The target was a STAS domain-containing protein from Psittacicella, and the sequence used may represent a single domain of it.

Target sequence: MYTIDLQEGVVTFNNDLTHSTVATLEKNVDQIINELKSVKTATVSFDFSKCESVDTSGFALILVLLRKVEDDKALKTKEVHLQAAERIKVFASLYDLTEFLNKYF

The site was largely helical. The target's F59, A60, L61, L63 and V64 formed a hydrophobic patch next to T56, S57 and Y95, bordered by polar and charged residues including H19, E26, R67 and D96. The starting design was an 84-residue minibinder that met this surface with its first two helices.

Starting sequence: SPVEEIKQHVHQALYNLRRLMETGTKPVYEIVEIFLRNLIRRLERLADFYKGSGEAKEARELEALIERARRLYEEARRKREAAA

Co-folded model of the target and the binder:
């Protein structure tokens, strides 16, 4: 589902983010958070370059992940970015969430 | 038509969010509430636009979508509160 480059602080999603894949990824959310605690950089990036499809459930799960990073005591001081996130930007616009997500672009 | 495209999009969104909630926890419910609040606000403004334009059929169709979205919003809210 994902890989983490701890040296660069990059989480790459290796599958589409849709209703067919999101249940598996949701089970991994806490593991992603825990692995990110070992990142040494000041930034954490989520990379969507390998996601060919995103639906509403996938978009909502990314929002959950971002919320958990922001709430984690070890991670809340890190700057968070979304890379190759054109599909995420489209969903943000469609659901009037651009202002909420603006800081991550 | 624009309203038919909106209906298809909203029906798919509500189905996907309900599926997500079936495996969810408190953070999932919180996000679904935010998502649905924003969707309902947009649909309400659009329904008001159609009412002001004299297009009552379109407004009623949007209001039906709003009601379905509100039911899911309240379900998410109840699940979030139960998870607290």
């Amino acid at each position: 589902m994902y890989t983490i480059d701890l040296q660069e602080g990059v989480v790459t999603f290796n599958n589409d983010l849709t209703h067919s894949t999101v249940a598996t990824l949701e089970k991994n959310v806490d593991q992603i958070i825990n692995e990110l605690k070992s990142v040494k950089t000041a930034t954490v990036s989520f990379d969507f370059s390998k996601c060919e499809s995103v639906d509403t459930s996938g978009f909502a799960l990314i929002l959950v992940l971002l919320r958990k990073v922001e709430d984690d005591k070890a991670l809340k001081t890190k700057e968070v970015h979304l890379q190759a996130a054109e599909r995420i930007k489209v969903f943000a616009s469609l659901y009037d969430l651009t202002e909420f997500l603006n800081k991550y672009f | 038509s624009p309203v038919e495209e909106i209906k298809q999009h909203v029906h798919q969104a509500l189905y996907n969010l309900r599926r997500l909630m079936e495996t969810g926890t408190k953070p999932v419910y919180e996000i679904v509430e935010i998502f649905l609040r924003n969707l309902i606000r947009r649909l309400e403004r659009l329904a008001d636009f159609y009412k002001g334009s004299g297009e009552a059929k379109e407004a009623r169709e949007l209001e039906a979508l709003i009601e379905r979205a509100r039911r899911l919003y309240e379900e998410a809210r109840r699940k979030r509160e139960a998870a607290a």

All structures and outcomes described here came from model predictions, and none from experiment. In each round a script made one or more replacements in the parent, meaning the best design up to that point.

Round 1 made the replacement N16S in the binder's first helix, where the asparagine had only grazed the target's H19, D55, T56 and S57. The variant was predicted to bind more strongly than the starting design and became the parent. The serine rested against target S57 and hydrogen-bonded to its backbone. Binder Y15 and R19 also reached target H19, and binder T23 reached target A23. The shorter side chain probably let the helix settle closer.

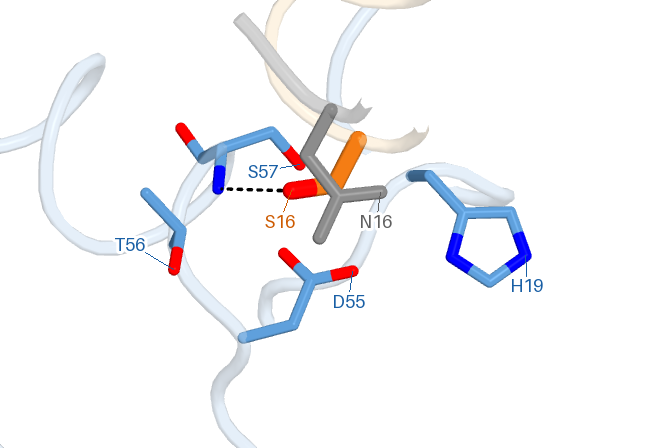
N16S beside target H19, D55, T56 and S57, with the old side chain in gray, the new one in orange and target residues in blue. These views use one predicted model apiece and draw its polar contacts as dashes; the discussion ignores those that don't recur across predictions.

Round 2 tried H11E, at a first-helix position with no lasting contact with the target. Predicted binding held about steady, and the parent was kept. The glutamate did not engage the target either, which probably explained why the added charge mattered little.

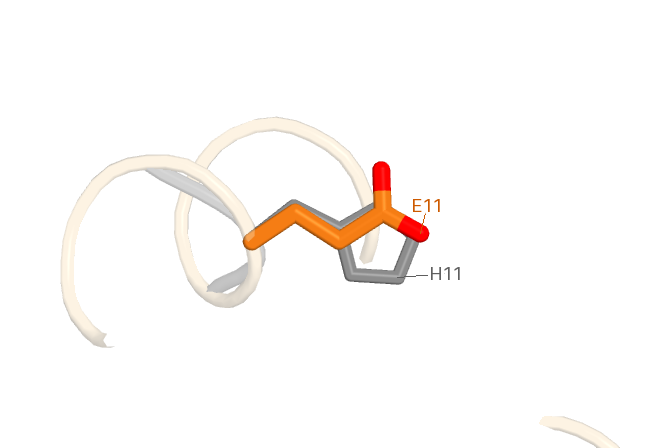
H11E, with no target residue near enough to show.

Round 3 tested L39I in the second helix, where the leucine lay against target Y95. The resulting binder was expected to grip the target far less firmly and was dropped. Isoleucine still touched Y95, but binder S16 traded its backbone bond at target S57 for contacts with D55 and T56, and binder R42 left target D96. Branching nearer the backbone may have shifted how the binder sat.

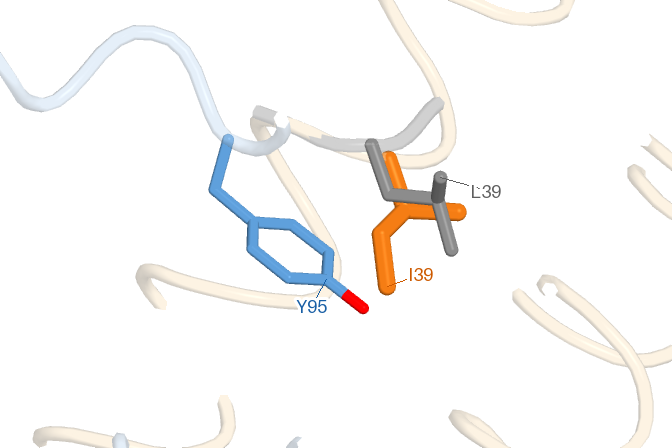
L39I next to target Y95.

Round 4 combined R19K and R42K. In the first helix, R19 had leaned on target H19; in the second, R42 had touched target L94 and D96 and hydrogen-bonded to the L94 backbone. The pair strengthened predicted binding, and both were carried forward. K19 kept the histidine contact, while K42 stayed against L94 and D96 and exchanged the backbone bond for a salt bridge with D96. That charge pairing was a plausible source of the gain, but neither replacement was tested alone.

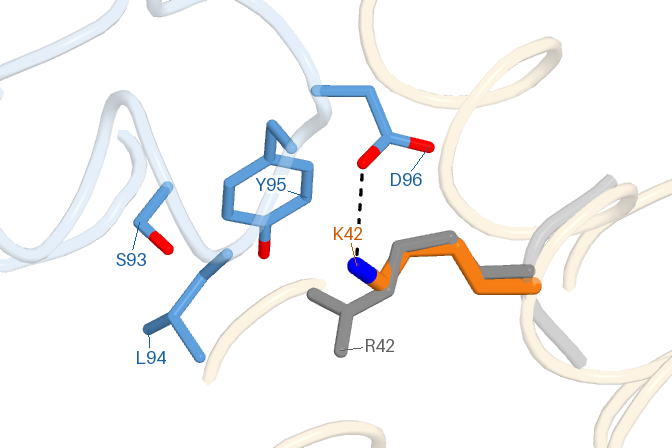
R42K with target S93, L94, Y95 and D96.

Round 5 introduced A13I in the first helix, where the alanine sat against target T56. The modelled complex was greatly destabilized, so alanine stayed. Isoleucine also met T56, but hydrogen bonds vanished between binder H9 and target Y95, binder S16 and target S57, and binder T25 and target E26. The added bulk probably propped the helix away from the surface.

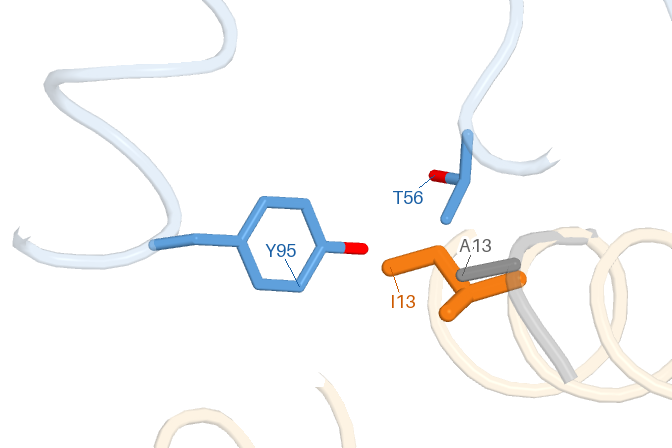
A13I near target T56 and Y95.

Round 6 made E30D, shortening a second-helix glutamate that formed a salt bridge with target R67. The variant was computed to bind about as strongly as the parent and was not adopted. Aspartate scarcely reached R67, and the bridge from binder R45 to target D96 also disappeared. These pairs apparently contributed little, as is common for salt bridges exposed to water.

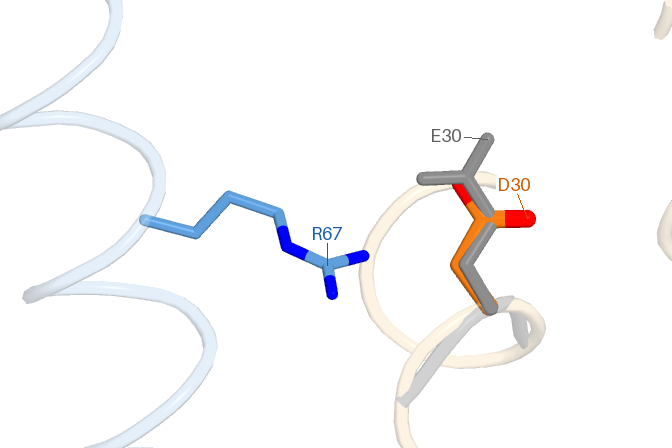
E30D opposite target R67.

Round 7 tried N38W in the second helix, where the asparagine hydrogen-bonded to the backbone of target Y95. Predicted binding was far lower, and the parent stood. Tryptophan lay against target Y95 and D96 without that bond, while binder L20 lost target A60 and L61 and binder T23 lost its packing with target E26. The large ring seemed a poor substitute for a compact polar group able to satisfy the backbone.

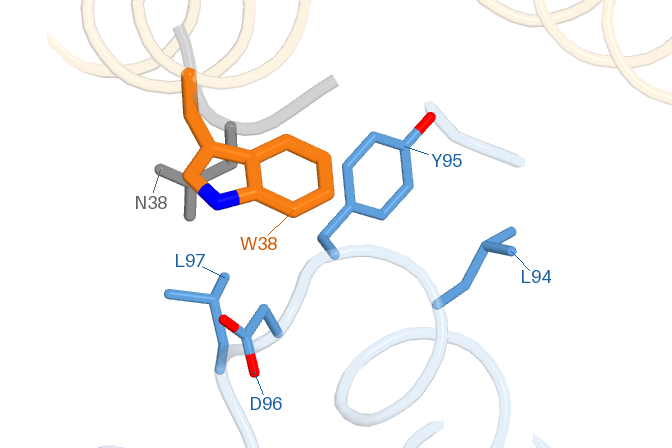
N38W alongside target L94, Y95, D96 and L97.

Round 8 tested H9V, replacing a first-helix histidine that hydrogen-bonded to target Y95. This binder was predicted to hold the target much less firmly and was set aside. Valine only brushed target L94, and binder L20 and T23 lost the same contacts as in the previous round. Its short, nonpolar side chain could not bond to the tyrosine, which was the likely cost.

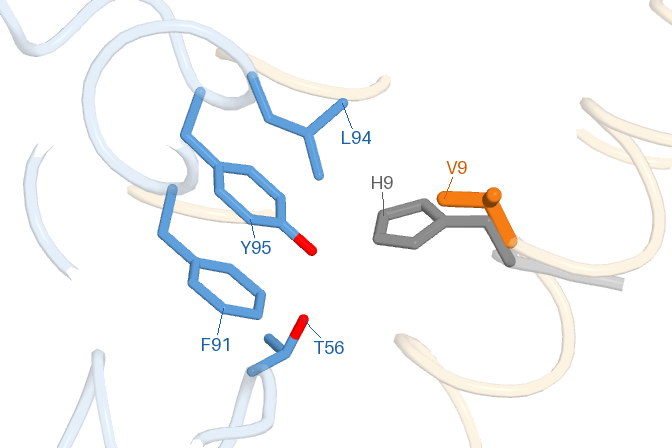
H9V with target T56, F91, L94 and Y95.

Round 9 made I31A in the second helix, where the isoleucine nestled against target A60, L63 and V64. The replacement weakened predicted binding and was not kept. Alanine made only glancing contact with target A60, V64 and R67, presumably leaving part of the hydrophobic patch poorly covered.

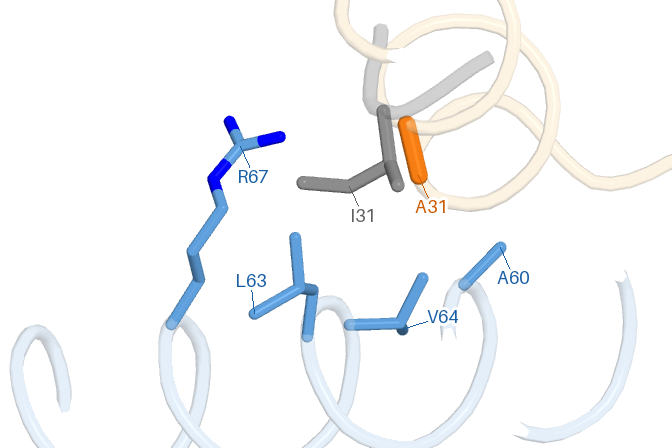
I31A facing target A60, L63, V64 and R67.

Round 10 introduced F35I one turn along the same helix, where the phenylalanine spread across target T56, F59, A60, L63, Y95 and L97. The modelled complex was greatly stabilized, and the variant became the parent. Isoleucine retained F59, A60, L63 and Y95, while binder L20 lost target A60 and L61 and binder T23 lost target A23. The contacts alone did not explain the gain, though isoleucine may have fitted a space that the ring had crowded. The result also suggested that the L20 losses were not the main problem in rounds 7 and 8.

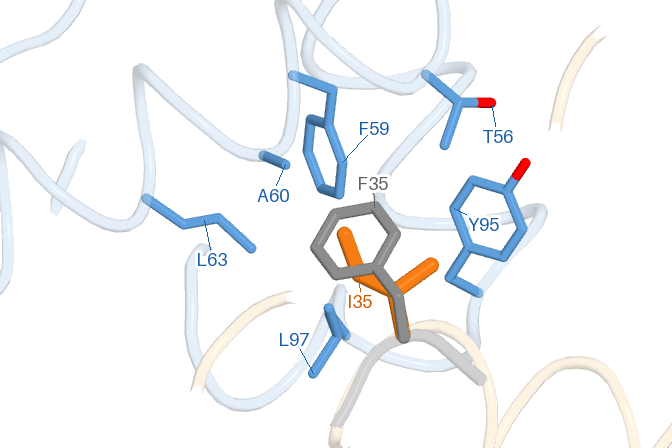
F35I among target T56, F59, A60, L63, Y95 and L97.

Round 11 paired L20W with K42N. In this parent, first-helix L20 touched target V22 and S57, while K42 bridged to target D96 and hydrogen-bonded to the backbone of S93 and L94. The variant was predicted to bind far less strongly and was discarded. Tryptophan added contacts with target E26, A60 and L61, including a hydrogen bond to E26. Asparagine hydrogen-bonded to D96 and the L94 backbone, and binder R41 took up a salt bridge with D96. Crowding at position 20 or the loss of lysine could have been responsible, but the two were not separated.

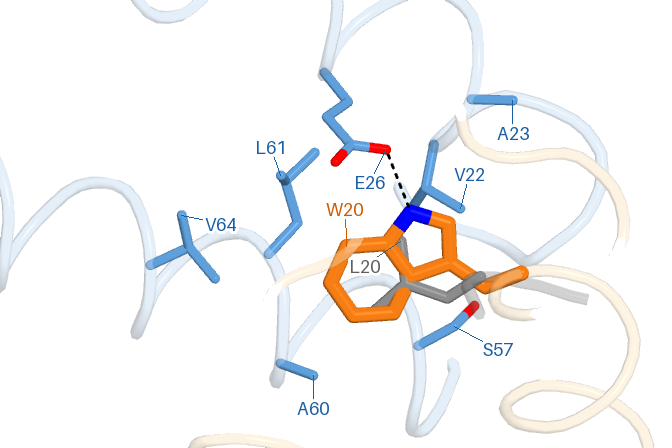
L20W with target V22, A23, E26, S57, A60, L61 and V64.

Round 12 combined P27E and K42Q. The second-helix proline had skimmed target V64 and K68, and the lysine had held target S93, L94 and D96. Computed binding was roughly level, so the parent remained. E27 formed a salt bridge with K68, whereas Q42 hardly met L94 and D96, and binder R45 lost its bridge to D96. A gain at one edge may have offset a loss at the other, or neither mattered much.

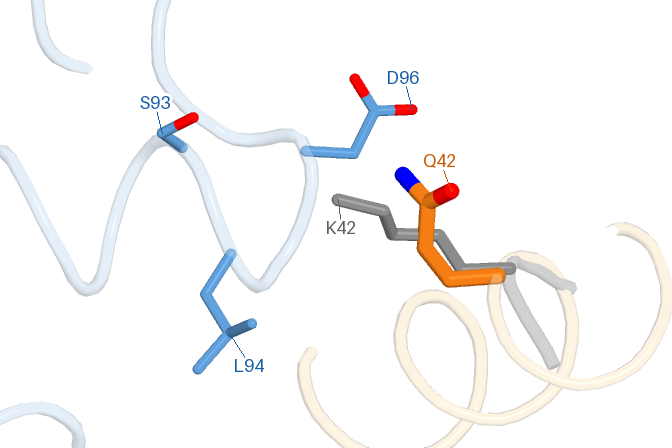
K42Q near target S93, L94 and D96.

Round 13 brought together L20K and I35A. The leucine had contacted target V22 and S57, and the isoleucine target F59, A60, L63 and Y95. The expected grip was far weaker, and neither replacement was kept. The binder adopted a different pose, with K20 against target L94 and Y95, bonded to the L94 backbone, and A35 against target L97. Shrinking a central hydrophobic residue while adding a charge nearby probably undermined the original arrangement.

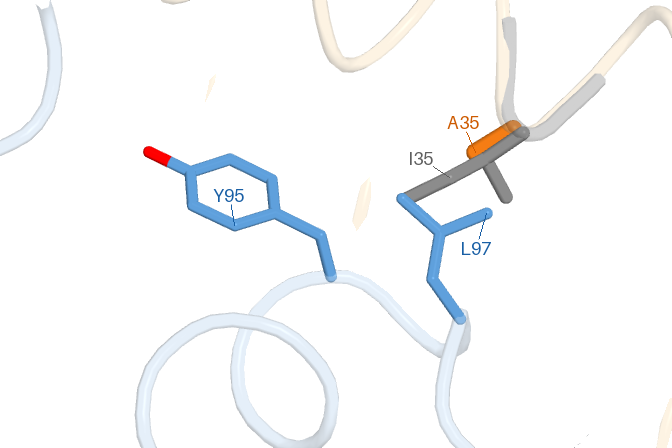
I35A with target Y95 and L97, the old binder superimposed on the new pose.

Round 14 tried Y29F, at a second-helix tyrosine that made no consistent target contact. It left predicted binding essentially unchanged and was not carried forward. Phenylalanine also stayed clear of the target, so the hydroxyl seemed to have no role at the interface.

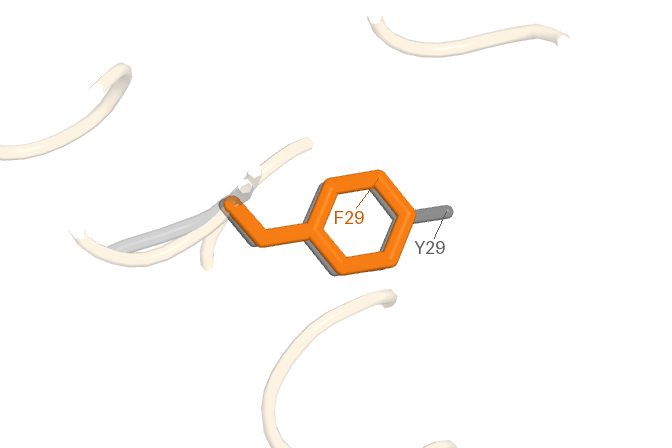
Y29F, with no target residue within drawing range.

Round 15 placed V28F and I31F in the second helix. V28 had lightly touched target E26 and V64, while I31 had covered target A60, L63 and V64. The modelled complex was destabilized, and the parent was retained. F28 lay against target E26, A60, L61 and V64, and F31 against L63, V64 and R67. Contacts formed elsewhere too, but binder A13 left target T56 and binder R45 lost its bridge to target D96. One or both rings may have been too bulky for the helices to seat well.

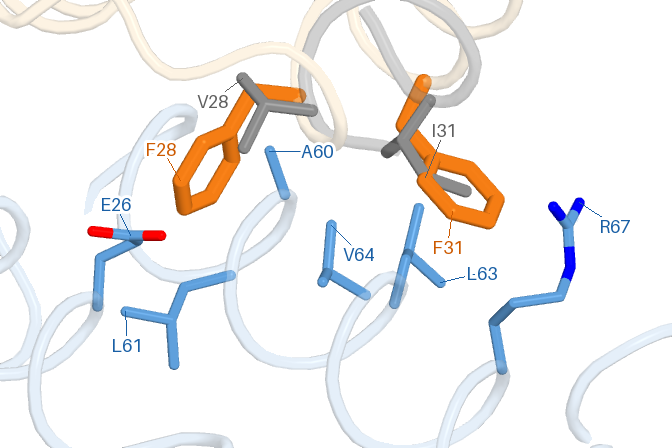
I31F and V28F with target E26, A60, L61, L63, V64 and R67.

Round 16 combined L17T and I35P. First-helix L17 had rested on target T56, and I35 on target F59, A60, L63 and Y95. The variant was computed to bind much less strongly and was rejected. Threonine only skirted target T56 and S57, and proline met T56, A60 and Y95 but missed F59 and L63. Binder S16 gained hydrogen bonds, yet binder H9, E30 and I31 lost their links to target Y95, R67 and L63, respectively. Proline, which lacks a backbone amide hydrogen, may have distorted the helix, though the threonine could also have contributed.

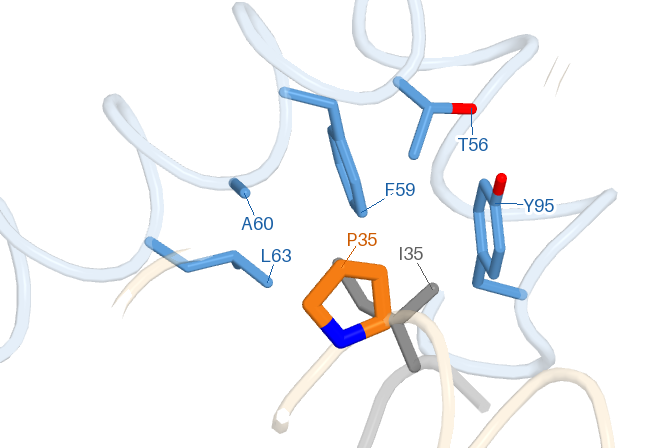
I35P amid target T56, F59, A60, L63 and Y95.

Round 17 tested A13V with I35M, changing the alanine against target T56 and the same central isoleucine. Predicted binding was much lower, and the parent stayed. Both new side chains kept their predecessors' partners, but binder H9 lost its bond to target Y95 and binder K19 left target H19. The resemblance to A13I suggested crowding at position 13, although an effect of the flexible methionine could not be excluded.

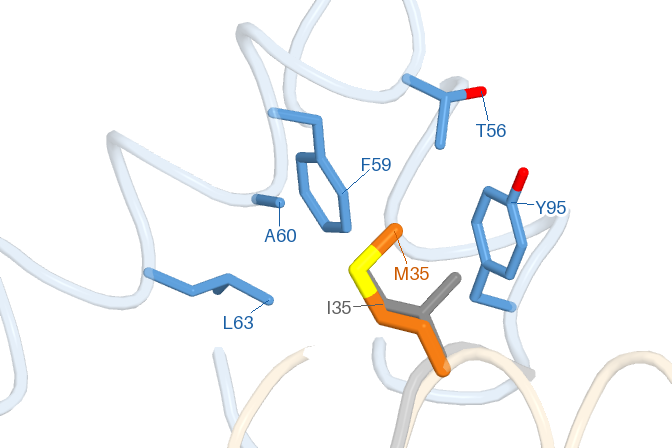
I35M beside target T56, F59, A60, L63 and Y95.

Round 18 made L20A, trimming the leucine that touched target V22 and S57. This binder was expected to grip about as firmly as the parent and was not adopted. Alanine kept only S57, while binder T23, P27 and V28 gained packing with target E26, V64 and L61, respectively. Either the leucine contributed little or its neighbours made up the difference.

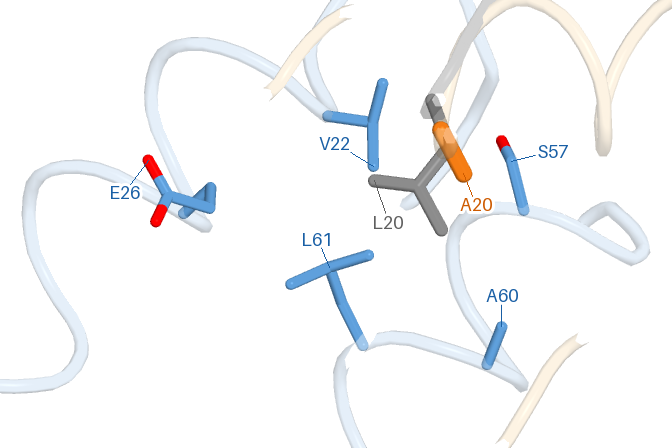
L20A near target V22, E26, S57, A60 and L61.

Round 19 introduced A56G in the binder's third helix, where the alanine had no persistent target contact. Predicted binding was about unchanged, and the parent was kept. Glycine likewise found no partner, and any added flexibility apparently did not affect the interface.

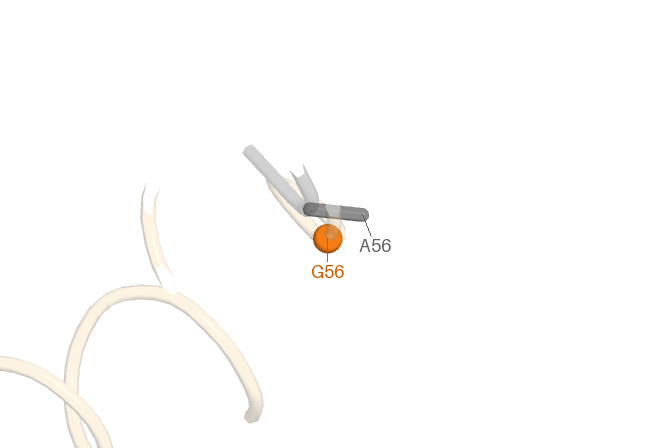
A56G, with no target residue close enough to appear.

The best design was the one from round 10, carrying N16S, R19K, F35I and R42K. It was predicted to bind far more strongly than the starting design, and its interface was modelled with confidence.

Final sequence: SPVEEIKQHVHQALYSLRKLMETGTKPVYEIVEIILRNLIRKLERLADFYKGSGEAKEARELEALIERARRLYEEARRKREAAA

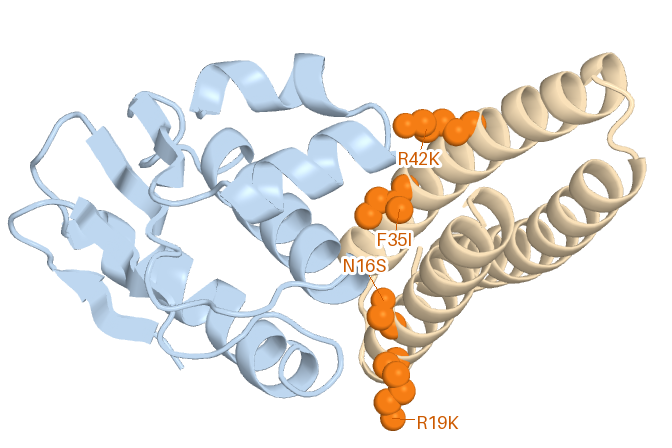
The whole final complex, with the target in pale blue, the binder in pale orange and side chains that differ from the start as orange spheres.

Overall, the predictions favored medium-sized aliphatic side chains over the target's F59, A60, L63, V64 and Y95. On the binder, isoleucine did much better than phenylalanine at 35 and better than alanine at 31, while position 39 strongly preferred leucine to isoleucine. Beside target T56 and S57 they favored small residues, with alanine at binder position 13 and a hydrogen-bonding serine at 16. Around target Y95 they favored the polar bonds of binder H9 and N38. Lysines at binder positions 19 and 42, facing target H19 and D96, were supported as a pair.

The predictions argued against enlarging binder position 13 or giving up the hydrogen bonds at 9 and 38. Aromatic rings at 20, 28 and 31, and alanine, proline or methionine at 35, also fared poorly, though only paired replacements tested them. Positions 11, 29 and 56 tolerated the changes tried, as did 20 and 30 when shortened. In these models, a close fit at the hydrophobic centre with the surrounding hydrogen bonds intact seemed to matter more than touching additional target residues.